Tuning a two-helix minibinder against a serine aminopeptidase S33 domain protein

The starting design is a 64-residue minibinder that lays two helices against a serine aminopeptidase S33 domain-containing protein. Nothing here was measured: structures and outcomes are all computed.

Target sequence: MTSAQLTAAGSVPTAAAWDNPPAVAPRGTVILIAGRGEHPGLYERFGNRIASDGYRVRVVGDPTAHGKTVASQVQQLSTDPDLPAPRVLAGSDAGAAFAAALVATGKVRVDGLILVGLPGGEATATGIREWEWETELDERTACPTHQARLDADVSVRRGALTVPVPRSWITDGDLRRVTVPVLGLHGTADILSPLPAARERYAGAPVAEFVTIDGGKHDALNDATHRTAAAVVVLFLERLRAGADLPEIARWTPWS

Starting binder: MSARRRRDFERNVEGVDFLRELALKRAFAEAAETGDLEALEKEVKKVEEAYEKDMRLVFEYYLG

Backbone model:
Amino acid sequence: MTSAQLTAAGSVPTAAAWDNPPAVAPRGTVILIAGRGEHPGLYERFGNRIASDGYRVRVVGDPTAHGKTVASQVQQLSTDPDLPAPRVLAGSDAGAAFAAALVATGKVRVDGLILVGLPGGEATATGIREWEWETELDERTACPTHQARLDADVSVRRGALTVPVPRSWITDGDLRRVTVPVLGLHGTADILSPLPAARERYAGAPVAEFVTIDGGKHDALNDATHRTAAAVVVLFLERLRAGADLPEIARWTPWS
Amino acid sequence: MSARRRRDFERNVEGVDFLRELALKRAFAEAAETGDLEALEKEVKKVEEAYEKDMRLVFEYYLG
């Protein structure tokens, strides 16, 4: 359980942490950048789930609110000698765009990159607060538990999905420059980051896999299919441990 | 096309339309603040080019 972030917007949230159980040897590190309006504690379910398989999870806050501090926190975590390799940078929503930019420009060195709900193209974002909060909740997630969490959490910034993702993060986050393995995870029903434009961003990445979640919404790690998303993430992490070429560990064998 | 695939196609069209509308509204609001018509024309051109590209990608992905 992470320390609660009780401060209002404008305060820099403390990074949240979930560690491997004492009986489980550490297998690597995931550093996750949260999306617009989120604070690190919203990733408790994901963090506990990934940690249960031996990974150490660190979550930092919304880069659209605290971009320089978030970049500094990520840099510090990515070079922390107490955090085991392989080290993977992950991001959701605007955090995905920021993670891609940090790695593609060489500001952060990691062994893998996970991008969730990645904003696509140059025509990114939102800007007008046309949505009722209920609509914002529904477009983030179909998970009733997560909707209730967002609705009750005073530290969540309502309307934050209408804040634009800086264009420079889209242009700097050129995945052709990312030589480490990339996993893209994307809901097919995501209207905030339409799938085909987001998918196009992965074209030309040297080692990339793009996984779609049927009917999935924007916040795939906290969507109704969060168990499936977490399983995809764990499989990617296990494959990365086996090699940077992402060897298949498990393979479907057809009946013949 | 299956019912699921058609619904996904329609939602992705909605998303691309939504993003275009918001980008234009932002460009108009900024131009109203600065009075810079050349910057507005350049930004509108970028928005419309992105819209055409993204919508083409949606049609190609779902309709082949």

The binder's first helix runs along target loops, from T188 and P194 to T126 and W131. Its second helix rests L57, V58 and Y61 on the patch around target P196 and pairs E43 with target R167. Each design below changes the current lead, which at first is this starting binder.

What do G15S/K46R do, given that G15 only grazes target I191 and P194, and K46 sits near the like-charged target R167?

Result: The design ranks higher and becomes the current lead. S15 packs against both target residues and hydrogen-bonds to the I191 backbone, while R46, still near R167, forms a salt bridge with target E122. Either new link could explain the gain.

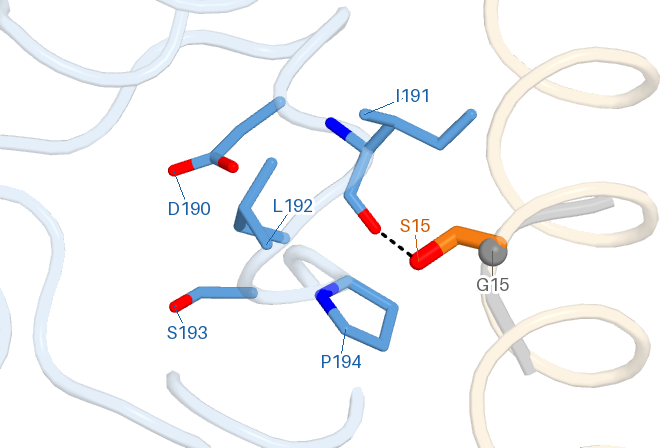
G15S beside target I191 and P194, with the old side chain gray, the new one orange and target residues blue. The close-ups each come from a single predicted structure, whose polar contacts are dashed; the description keeps to bonds found in a majority of the models.

Binder R11 makes a salt bridge with target E139 and a hydrogen bond to the target A189 backbone, while L19 touches target A123 and P194. How does R11H/L19F fare?

Result: Predicted affinity decreases, and the lead stays. The binder cannot be placed reliably, so contacts offer no explanation, though a shorter, mostly neutral histidine would probably lose the salt bridge.

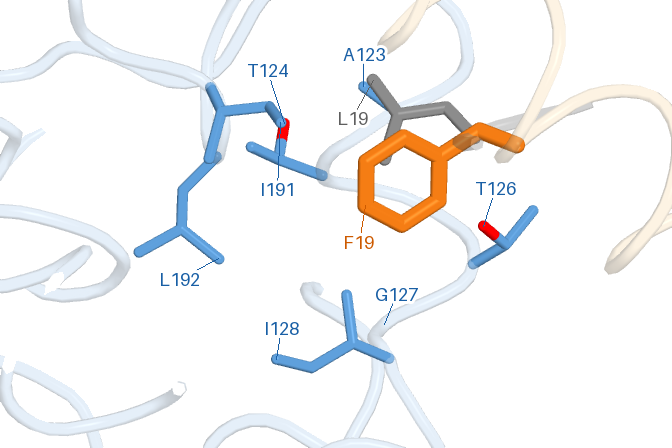
L19F among target A123, T124, I128 and I191.

What about N12V/R26V? N12 hydrogen-bonds to the target backbone at T188 and L195, and R26 lies against target T126 and P164.

Result: A large predicted loss, with no dependable binding position. Valine's side chain cannot make asparagine's hydrogen bonds, a plausible cause, although the two changes are not separated.

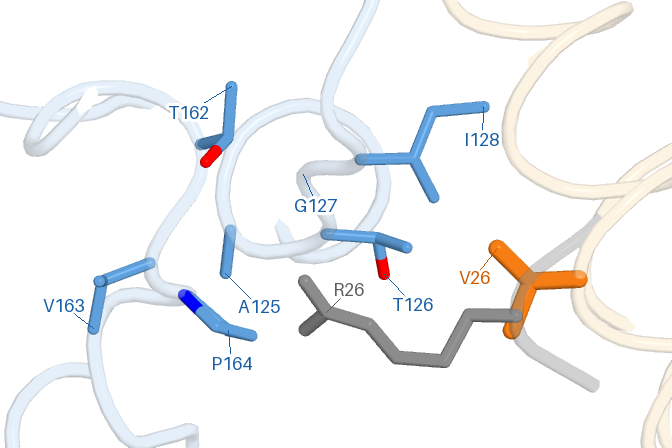
R26V near target T126 and P164.

Binder D8 hydrogen-bonds to target T188, and R46 pairs with target E122. What follows from D8T/R46D?

Result: The modelled interaction gets weaker. T8 touches T188 without the hydrogen bond, and D46 finds no lasting partner despite the positive target R167 nearby. Either lost link may matter.

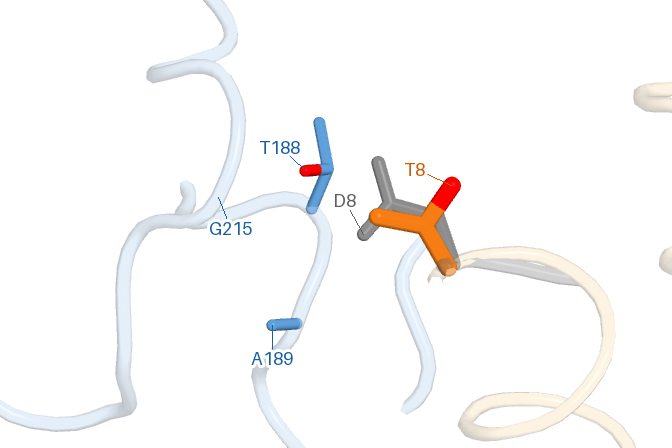
D8T next to target T188 and A189.

Binder V16 sits against target P194. What happens with the larger, aromatic side chain of V16F?

Result: The design ranks far lower, and its placement is uncertain. The space against the proline is probably too tight for phenylalanine.

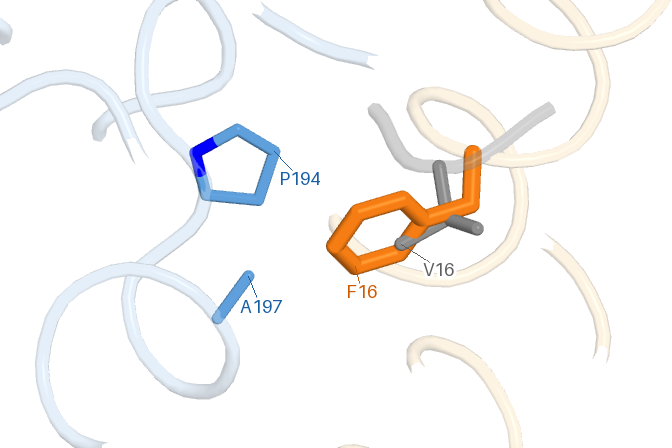
V16F with target P194 and A197.

Late in the first helix, K25 brushes target I128 and R26 leans on target T126 and P164. Where does K25E/R26N land?

Result: Predicted affinity increases greatly, making this the current lead. N26 hydrogen-bonds to T126, E25 only skims target I128 and R129, and binder Y62 now meets target P196. A short amide may suit this loop, but the shift in charge could also contribute.

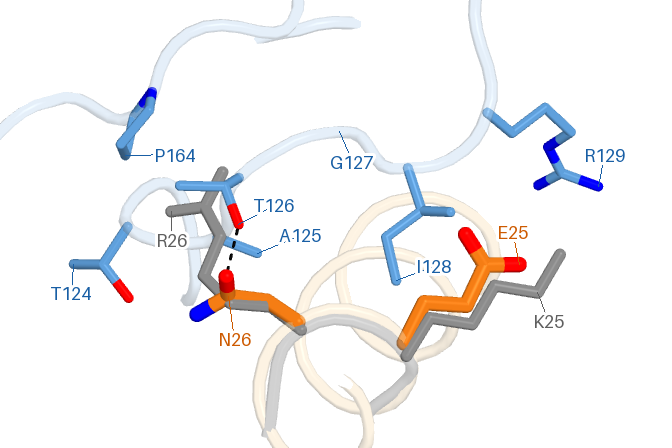
K25E/R26N along target T126, I128 and R129.

With E25 at the fringe of target I128 and R129, and R46 bridging to target E122, what does E25L/R46Q bring?

Result: It ranks lower. L25 has no persistent contact, and Q46 merely brushes target R167. Losing the E122 salt bridge is the likely cost, in keeping with the design carrying R46D.

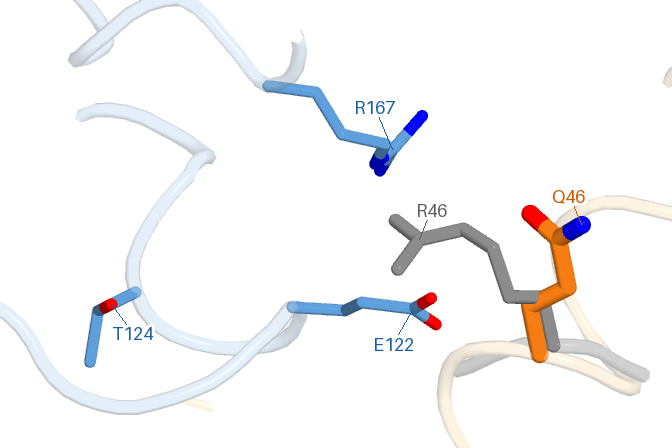
R46Q near target E122 and R167.

Binder L22 rests on target A125 and T126, and L57 on target P196 and E200. How does L22F/L57F compare?

Result: The modelled interaction gets much weaker, and no trustworthy arrangement emerges. One or both rings may crowd the interface, but there are no reliable contacts to confirm this.

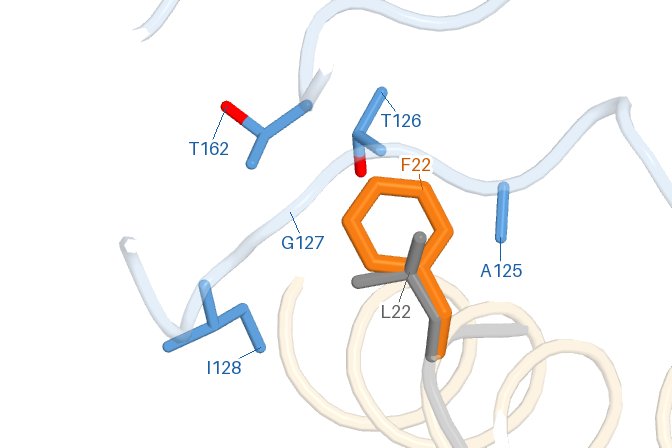
L22F, overlaid on the earlier design's pose, beside target A125, T126 and I128.

What comes of L19G/N26L, when L19 contacts target P194 and N26 hydrogen-bonds to target T126?

Result: A predicted loss. G19 hardly reaches target A123 and T124, and L26 holds no steady contact. Binder R11 and N12 also lose their bonds to the target backbone at A189 and T188, suggesting that the helix sits differently, perhaps loosened by glycine.

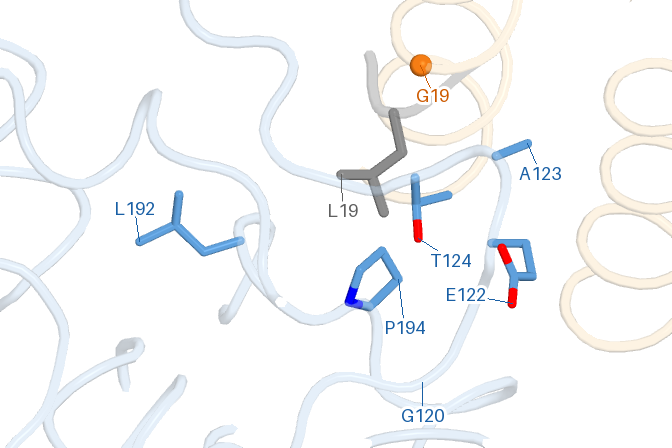
L19G with target A123, T124 and P194.

Binder R11 engages target E139 and the A189 backbone, but also lies near the positive target K217. What does R11L do alone?

Result: Predicted affinity decreases sharply. Leucine touches A189 but makes neither the salt bridge nor the hydrogen bond, and neighboring binder residues lose packing. Arginine's polar links appear to outweigh any repulsion from K217.

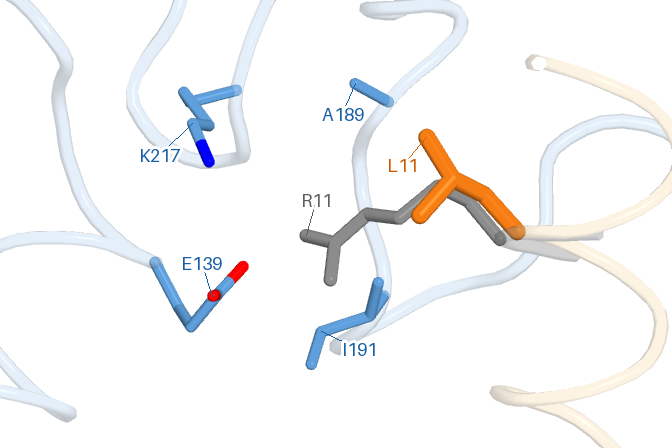
R11L among target E139, A189 and K217.

Next, L19V/E43D shortens two side chains, one lying on target P194 and the other paired with target R167. Which way does the prediction move?

Result: The design ranks lower. V19 contacts target E122 instead of P194, and D43 loses the salt bridge. Both keep their chemical character, so reach may matter at one or both positions.

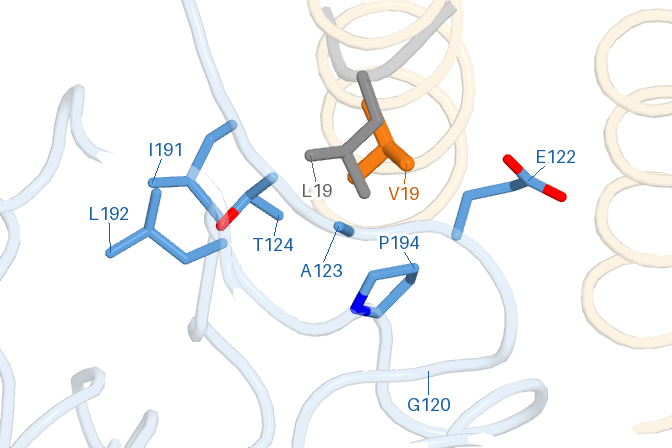
L19V near target E122 and P194.

Binder L22 still lies on target A125 and T126. What if L22Q puts a polar side chain there?

Result: A large predicted gain, and a new current lead. Q22 hydrogen-bonds to the target R129 backbone. Binder N26 adds a bond to the target G127 backbone, while L19 and A23 settle onto target T124 and T126. Glutamine seems to satisfy exposed backbone and seat the loop more snugly.

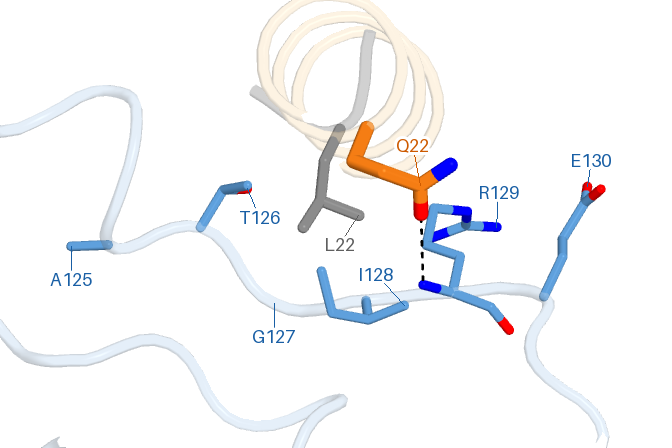
L22Q beside the target stretch from A125 to E130.

Given the bond from Q22 to the target R129 backbone, how does Q22D perform?

Result: It ranks far lower. D22 also bonds to that residue's backbone, so such a bond alone is not enough. The links from binder L19 to target T124 and from N26 to target G127 disappear. Aspartate may be too short, or its charge unwelcome near target E130.

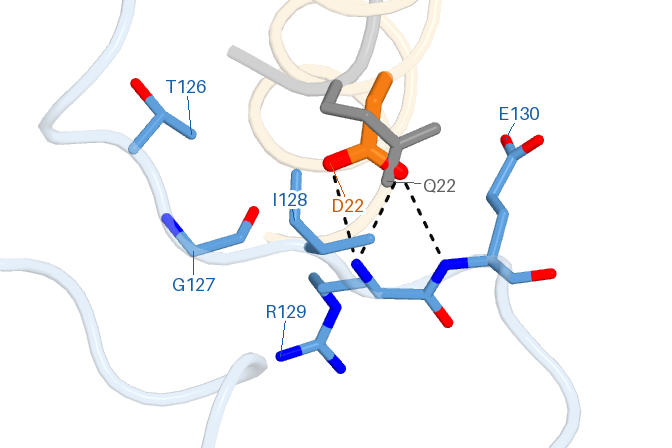
Q22D with target R129 and E130.

Binder F18 nestles among target I128, W131 and I191, a turn away from Q22 and its bond to target R129. What is the effect of F18L/Q22I?

Result: The modelled interaction becomes far weaker. L18 keeps only I191, and I22 touches I128 and R129 without a hydrogen bond. Reduced hydrophobic cover and the missing amide could each contribute.

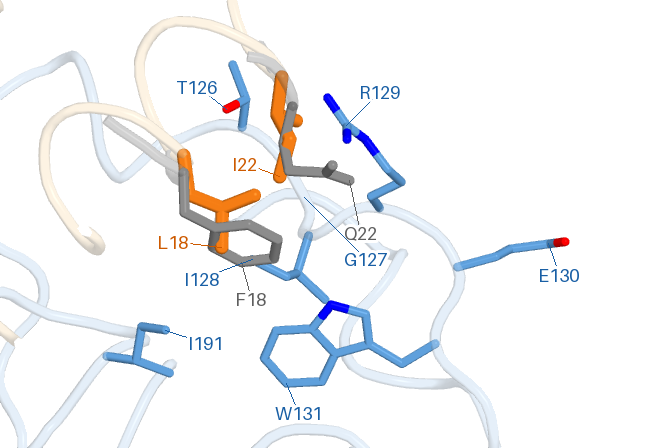
F18L/Q22I against target I128, R129, W131 and I191.

Binder A23 touches target T126. What does the added bulk of A23L do?

Result: Predicted affinity decreases. L23 keeps T126 and adds target A123, so the contacts do not explain the loss; crowding is one possibility.

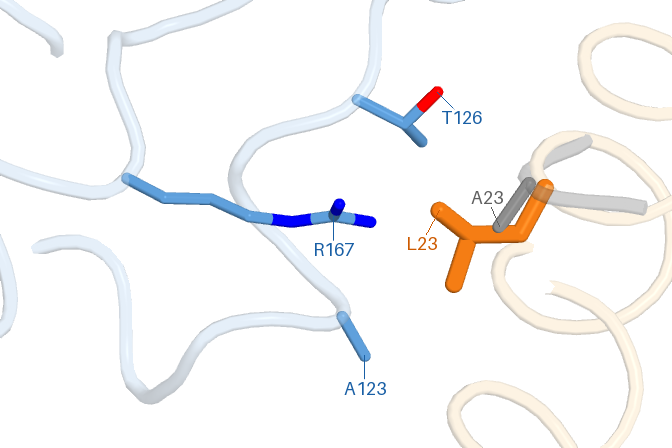
A23L near target A123 and T126.

The best design overall is the lead produced by L22Q. It carries G15S/L22Q/K25E/R26N/K46R, ranks far higher than the start, and has a confidently predicted interface.

Final binder: MSARRRRDFERNVESVDFLREQALENAFAEAAETGDLEALEKEVKRVEEAYEKDMRLVFEYYLG

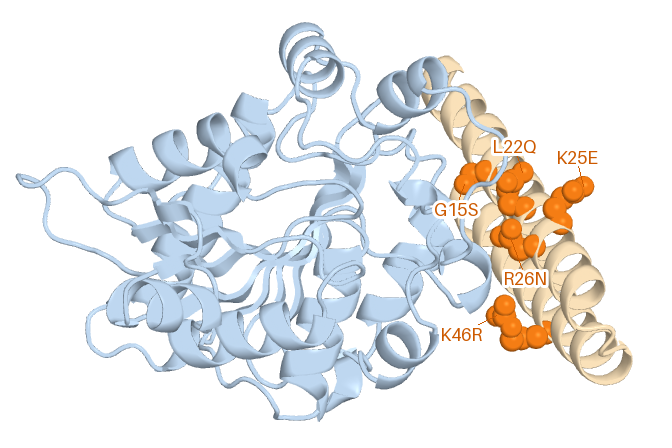
The whole final complex, with the target pale blue, the binder pale orange and side chains that differ from the start as orange spheres.

Against this target, the predictions favor a first helix that hydrogen-bonds to exposed backbone. The clearest cases are arginine at binder position 11, which also pairs with target E139, and glutamine at 22. N12, S15 and N26 fit the same pattern, though their support comes from paired changes.

Around these bonds, the predictions favor closely fitted hydrophobic side chains: binder V16 and L19 on target P194, F18 by target W131, and a small A23 on target T126. On the second helix, the long, charged E43 and R46 reach target R167 and E122, while L57, V58, Y61 and Y62 cover target P196, although none of these is tested alone. The changes to avoid, as modelled, are extra bulk at 16 or 23, leucine at 11, aspartate at 22, and probably any shortening of the side chains that form these salt bridges.